Target, a bacterial thioesterase domain-containing protein: MSTPNPAYLDAVRDLVRHGSYPHLLGMELTELEPDRCVVGLEVAERHLQPYGIVHGGVLASLLDTATFWAAFVRLPHDTGLVNVDLKLNYLEAVPPNAGRLLTEGRCIRPGRTLSYTEAYVRDAAGRLIAHATSTVMALPGKGLPIDLPKFLD

Starting design, an 89-residue minibinder: SFSPAAQAVKQFLEDNGLYEEMRDLLLKMYVLYYKYYGPEDFDYDDFIDQMVNVLEDDYGNEGFSEDDFREFLKDFFDENSDELERALN

Predicted structure:
């Protein structure tokens, strides 16, 4: 596989940081590399459901984001992605004082059109909070509007 | 109706318990592809090429040619055209 351009990857992380939905939740794509990513989120009051724990939808958003980006880097410059599905398991409640959640996404089987990914939400103690698997579909012509080479070669 | 090559692919999937899962996946991918590109930019042959990649990546070592997968996909989507029309409306 060709070597990813660090400037391109930085631009992706900037796009995600400033995207409307990631900004709304406070999600940040902190690591991005072939077949792997990390999405960070600091738990805040706006994330809480009426019983005072982190809403399952927040965990779903982290998992959806991480499963998506885990498949992204190896794709051609002009190619975007969409999740075809997302299967989640919610394993632990997250209290309001949990601090930072880290979600690691991994591409477990890359493909030309379909890739299979998974993601894991963990708290600061490393406890597994939630898990997902996803099938993601490549969309030629729907690449990000980044005017940099995606690969150095 | 499936051509002999298309029927061979279908039979392989059925014999291995994979057909229903593949059917659901193919229909879902068609709908997503159509919605993301829109009616103006949706190209059926390009979509079929993408689905050939799916079958080749998964089953290319099972003795089927690209043309076998292409015939299967075209016959499959012809047979399911009414369901797709309903899903898109």
């Amino acid at each position: 596989m060709s070597t990813p351009n660090p400037a391109y990857l930085d631009a992706v992380r900037d796009l995600v940081r400033h995207g409307s939905y990631p900004h709304l939740l406070g999600m940040e794509l902190t690591e991005l590399e072939p077949d792997r990513c990390v999405v960070g989120l600091e738990v805040a009051e706006r994330h809480l459901q009426p019983y005072g724990i982190v809403h399952g939808g927040v965990l779903a958003s982290l998992l959806d984001t991480a499963t998506f980006w885990a498949a992204f880097v190896r794709l051609p410059h002009d190619t975007g992605l969409v999740n075809v599905d997302l299967k989640l398991n919610y394993l632990e409640a997250v209290p309001p004082n949990a601090g930072r959640l880290l979600t690691e996404g991994r591409c477990i089987r890359p493909g030309r059109t379909l890739s299979y990914t998974e993601a894991y939400v963990r708290d600061a103690a490393g406890r597994l909070i939630a898990h997902a698997t996803s099938t993601v579909m490549a969309l030629p012509g729907k690449g990000l509007p980044i005017d940099l080479p995606k690969f150095l070669d | 109706s499936f051509s002999p090559a298309a029927q061979a692919v279908k039979q392989f999937l059925e014999d291995n318990g994979l057909y229903e899962e593949m059917r659901d996946l193919l229909l879902k991918m068609y709908v997503l592809y159509y919605k993301y590109y829109g009616p103006e930019d949706f190209d059926y042959d390009d979509f079929i090429d993408q689905m050939v990649n799916v079958l080749e990546d998964d089953y290319g070592n099972e003795g089927f040619s690209e043309d076998d997968f292409r015939e299967f996909l075209k016959d499959f989507f012809d047979e399911n055209s009414d369901e797709l029309e309903r899903a898109l409306n």

The site combines a largely nonpolar patch of the target (V82, V84, L114, M137, L139, P140) with a polar rim (R109, R112, T113, K142). Binder helix 2 lies over the patch, and helix 3 runs beside R109–L114. Residues cited below with numbers from 82 upward are the target's; the rest are the binder's. All structures and binding effects are computed estimates, still to be confirmed by experiment. Each step is made on the working design, the best so far, and compared with it.

Y33→L/V54→M opens the series. Y33 on helix 2 grazes target M137 and L139, while V54 on helix 3 rests against T113 and L114. Computed binding goes down sharply. L33 meets M137 and M54 keeps valine's partners, although N53 loses its hydrogen bond to T113. These modest changes do not explain so large a drop.

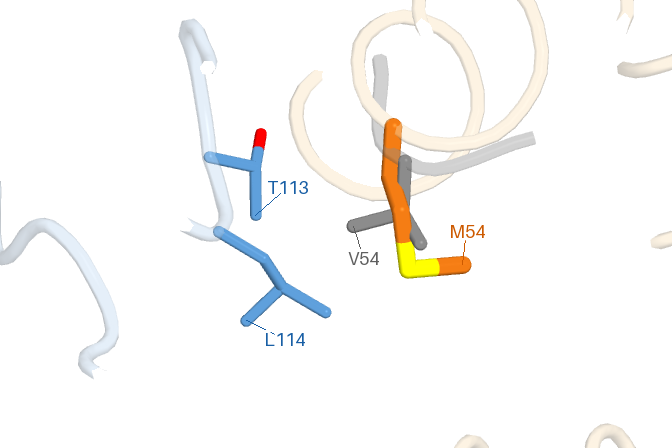
V54→M beside target T113 and L114, with the old side chain gray, the new one orange and target residues blue. Throughout, dashed lines are the polar contacts of just the one model drawn; some don't hold up in repeat predictions, and the text doesn't count them.

Y36→L/E56→K replaces a helix 2 ring lying against target V82 and L139, and a helix 3 acid paired with R112. The variant scores below the working design. L36 no longer reaches V82, K56 brings positive charge near R112, and N53 loses its hydrogen bonds. The shorter reach at 36 plausibly contributes.

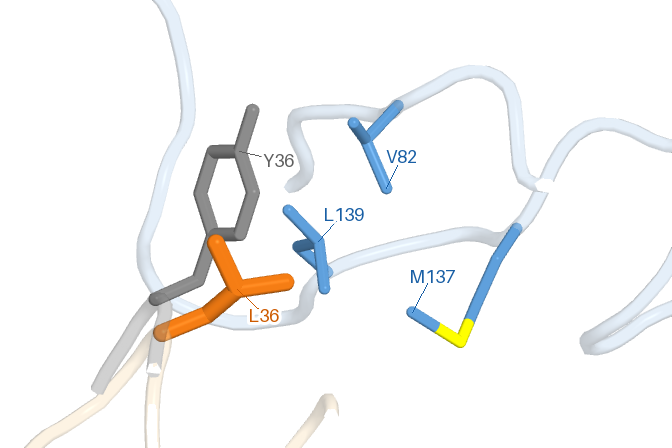
Y36→L with target V82, M137 and L139.

In Y36→F/D57→W, the same tyrosine changes along with D57 on helix 3, which forms a salt bridge with target R112 and hydrogen-bonds to its backbone. Computed binding goes down. F36 retains V82 and L139, and W57 spreads across R109, L114, S115 and Y116. That added surface may not repay the lost hold on R112.

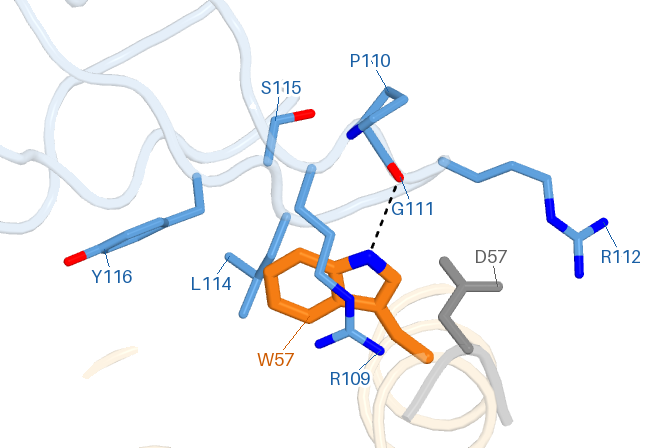
D57→W with target R109–R112 and L114–Y116.

E56→N/D58→S neutralizes helix 3 acids that pair with target R112 and R109, respectively. The result scores below the working design. N56 only brushes R112, and S58 hydrogen-bonds to R109, suggesting that neutral polar groups make up poorly for the combined loss of charge.

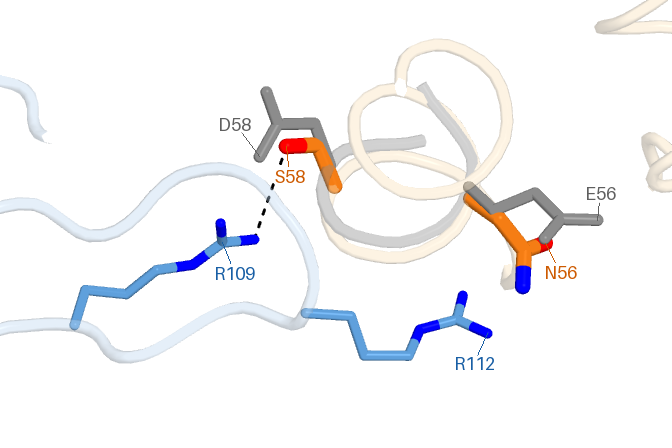
E56→N/D58→S with target R109 and R112.

M29→W/Q50→D alters a helix 2 methionine touching target L114 and M137, and a helix 3 glutamine that touches P140 and bonds to T113 through its backbone. Computed binding goes down. D50 keeps that bond and leans on T113, while W29 loses M137, perhaps because a rigid indole fits this spot poorly.

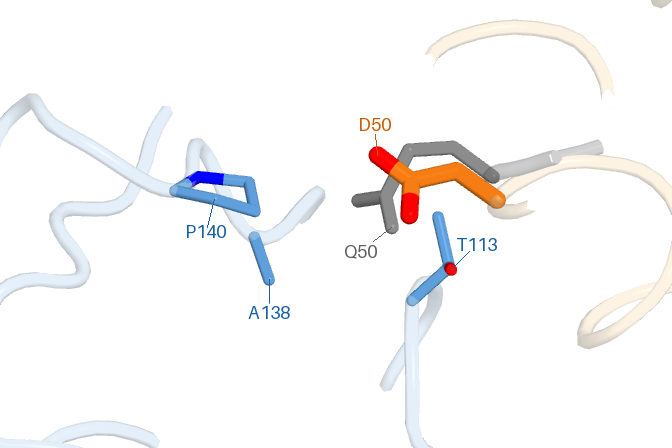
Q50→D with target T113, A138 and P140.

L32→K/D57→G removes a helix 2 leucine resting on target V84 and the aspartate holding R112. This variant scores far below the working design. K32 shifts to V82 and the backbone of N83, and G57 makes no lasting contact. Losing the aspartate is a likely cost, and glycine may also loosen the helix.

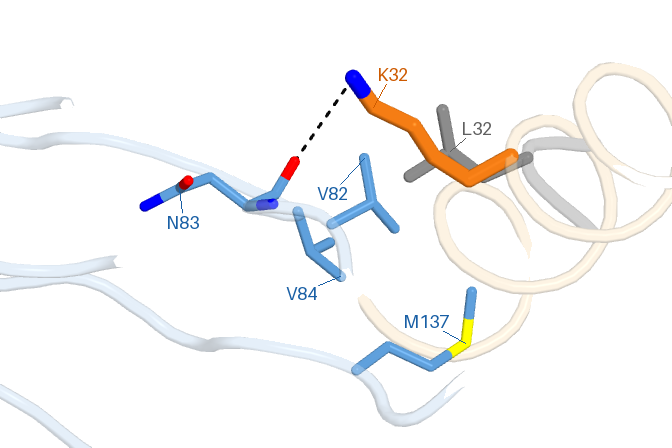
L32→K with target V82, N83, V84 and M137.

Next comes N53→F/E56→L on helix 3, where N53 hydrogen-bonds to target R112 and T113 and E56 pairs with R112. Computed binding holds about level. F53 lies against R112, and L56 hardly reaches it. These polar interactions appear dispensable, possibly because an aromatic ring also suits arginine.

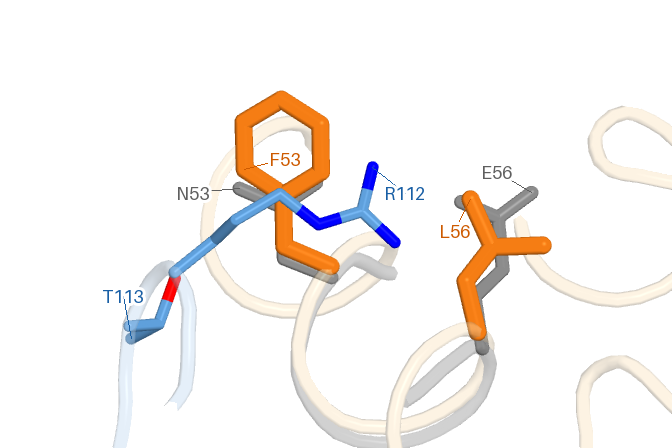
N53→F/E56→L with target R112 and T113.

Y36→F/E56→Y revisits the ring on target V82 and L139 and the acid beside R112. The pair scores below the working design. F36 keeps both partners, Y56 skims R112, and binder E66 takes up a salt bridge with that arginine. The contacts give no clear cause, though both declining F36 variants lack the tyrosine hydroxyl.

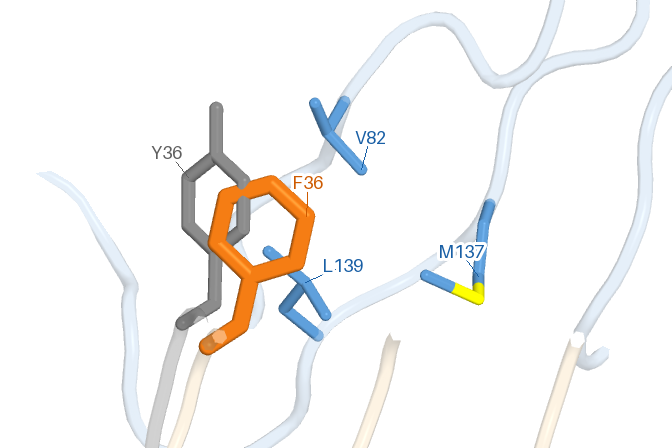
Y36→F with target V82, M137 and L139.

K28→E/E56→R reverses the charges of a helix 2 lysine touching target V84 and the glutamate paired with R112. Computed binding is essentially unchanged. E28 leaves the interface and R56 sits against R112 despite their like charge, while Y33 engages M137, A138 and L139. Either the original contacts matter little or those of Y33 compensate.

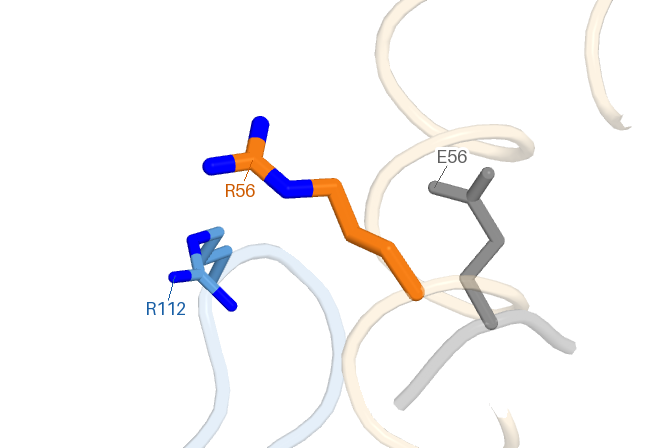
E56→R with target R112.

M29→I/Q50→A changes the methionine on target L114 and M137 and the glutamine beside T113 and P140. Computed binding goes up, and this becomes the working design. I29 keeps both nonpolar partners, A50 keeps the backbone bond to T113, and Y33 settles against M137. A compact aliphatic group at 29 and helix-favoring alanine at 50 could each help, but their effects are not separated.

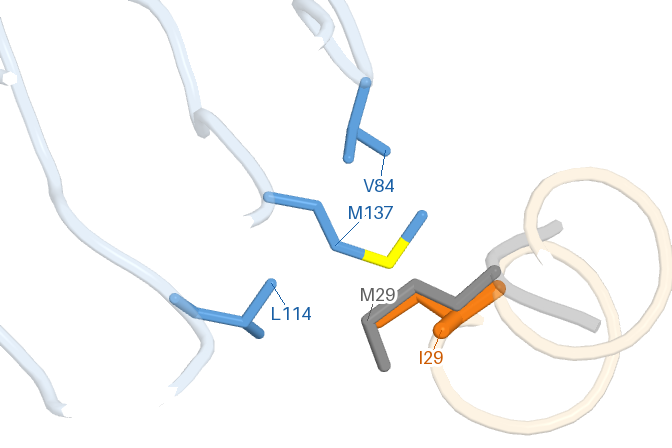
M29→I with target V84, L114 and M137.

L25→V/Y37→W acts on helix 2, where L25 touches target L114, and Y37 contacts L139, P140 and K142 while hydrogen-bonding to the P140 backbone. The variant scores far below the working design. V25 scarcely reaches L114, and W37 moves toward G141, losing L139 and the hydrogen bond. Both ends of the helix's footprint probably suffer.

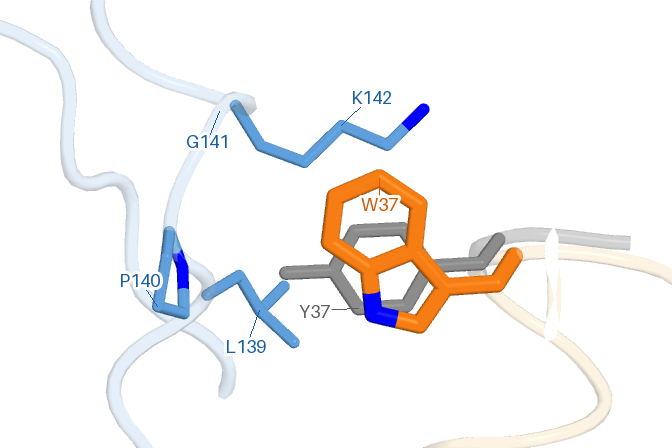
Y37→W with target L139, P140, G141 and K142.

With Y37→R/E56→Q, the tyrosine at target P140 and the acid at R112 are replaced. Computed binding goes down. R37 preserves the bond to the P140 backbone but loses the ring's packing, Q56 grazes R112, and binder D41 pairs with K142. A hydrogen bond alone seems insufficient at 37.

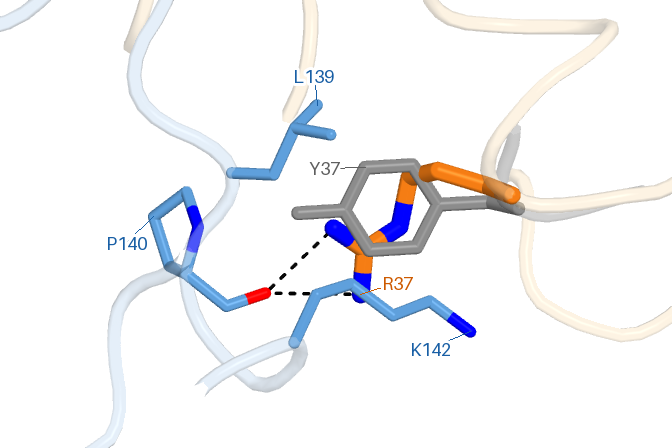
Y37→R with target L139, P140 and K142.

L25→I/Y37→F again changes the leucine on target L114 and the tyrosine bonded to P140. It scores below the working design. I25 makes only slight contact, and F37 retains L139 and K142 but has no hydroxyl for P140. Position 37 may need both ring and donor, although the change at 25 clouds that reading.

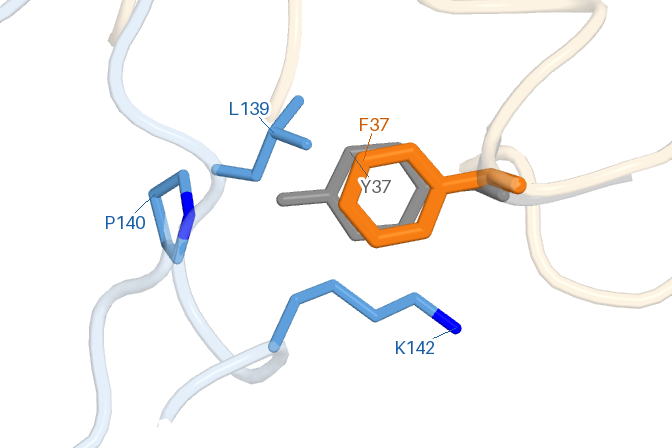
Y37→F with target L139, P140 and K142.

A50→P/M51→L alters helix 3 neighbors, one bonded through its backbone to target T113 and the other just brushing it. Computed binding goes down steeply. P50 keeps the bond and presses on T113, L51 loses touch, and D57 gives up its bond to the R112 backbone. Proline, lacking an amide hydrogen, probably distorts the helix.

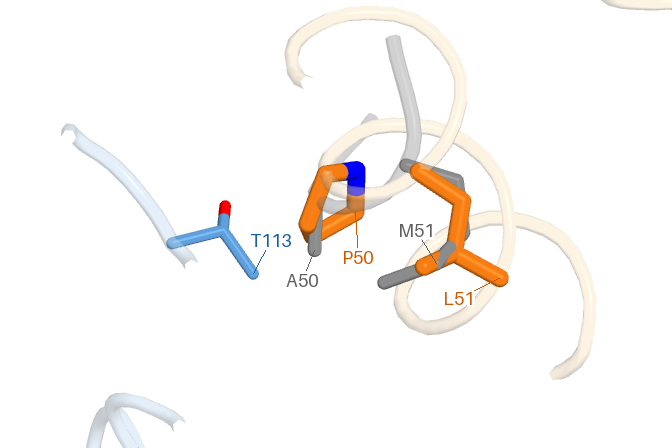
A50→P/M51→L with target T113.

L25→I/D57→M replaces the leucine against target L114 and the aspartate gripping R112. The design scores far below the working one. I25 has no stable contact, M57 turns to R109 and G111, and R112 also loses its N53 hydrogen bond and E56 salt bridge. D57 may therefore organize the polar network around this arginine.

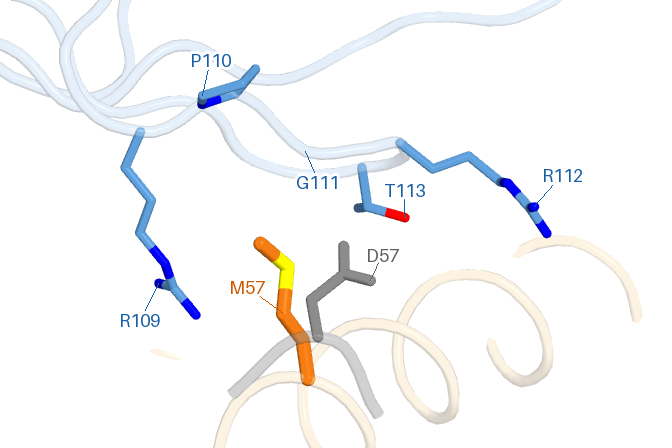
D57→M with target R109–T113.

In L32→Q/N53→F, the outgoing leucine touches target V84 and M137, and the asparagine hydrogen-bonds to R112. Computed binding stays about the same. Q32 remains against V84 and bonds to its backbone, F53 rests on R112, and K28 pairs with D85. New polar contacts may offset the lost nonpolar surface.

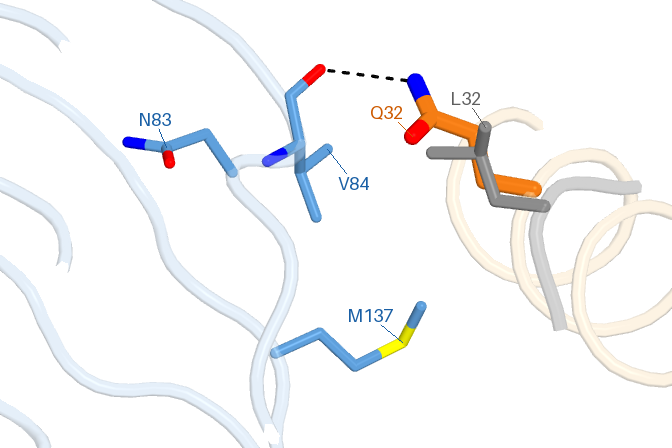
L32→Q with target N83, V84 and M137.

I29→L/Y33→W changes helix 2 residues a turn apart: I29 touches target L114 and M137, and Y33 touches M137. The variant scores above the working design and replaces it. L29 additionally reaches V84, W33 extends over L139 and P140, and Y36 gains a backbone hydrogen bond with K142. Fuller coverage of the nonpolar patch is the likely reason, though neither substitution is tested alone.

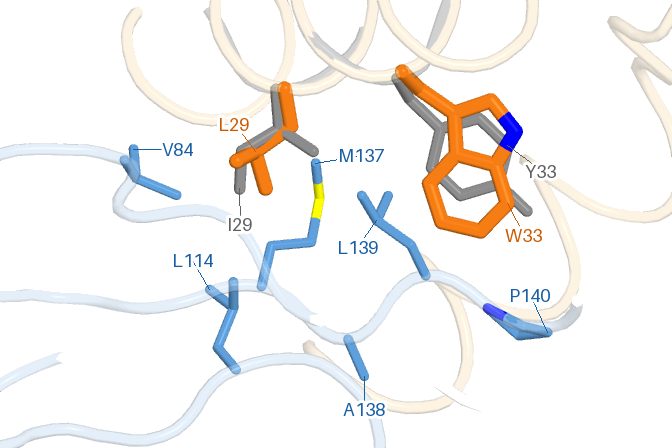
I29→L/Y33→W with target V84, L114 and M137–P140.

A50→T/E56→A replaces the alanine bonded to target T113 and the glutamate paired with R112. Computed binding goes down by a wide margin. T50 keeps the backbone bond and adds contact with T113, A56 hardly meets R112, and binder E66 pairs with the arginine instead. Since E56 was expendable in some earlier steps, crowding or helix strain from branched threonine is the likelier cause.

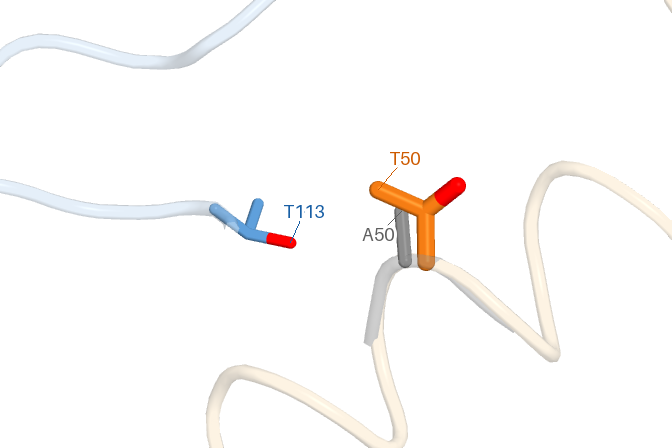
A50→T with target T113.

The best design overall carries M29→L/Y33→W/Q50→A relative to the start. Its computed binding is far above the starting design's, and its interface is predicted with confidence.

Final design: SFSPAAQAVKQFLEDNGLYEEMRDLLLKLYVLWYKYYGPEDFDYDDFIDAMVNVLEDDYGNEGFSEDDFREFLKDFFDENSDELERALN

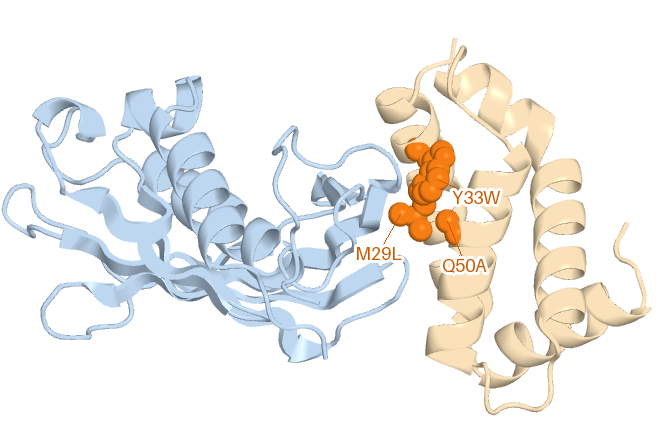
The whole final complex, with the target pale blue, the binder pale orange and side chains that differ from the start as orange spheres.

Because substitutions came in pairs, preferences at single positions remain inferences. On helix 2, the predictions favor broad nonpolar coverage: leucine at 29 across target V84, L114 and M137, and tryptophan at 33 over M137, L139 and P140. They also favor keeping Y36 against V82 and L139, and Y37 with both its ring and its bond to the P140 backbone. Leucine at 25 is preferred to the β-branched alternatives tried.

On helix 3, the predictions favor alanine at 50 beside target T113, valine at 54 against T113 and L114, and aspartates at 57 and 58 facing R112 and R109. Every variant lacking D57 scores lower, whereas positions 28, 32, 53 and 56 accept certain replacements. The changes to avoid are those that strip the acid from 57, replace either tyrosine, put tryptophan at 29, or bring proline, threonine or aspartate to 50.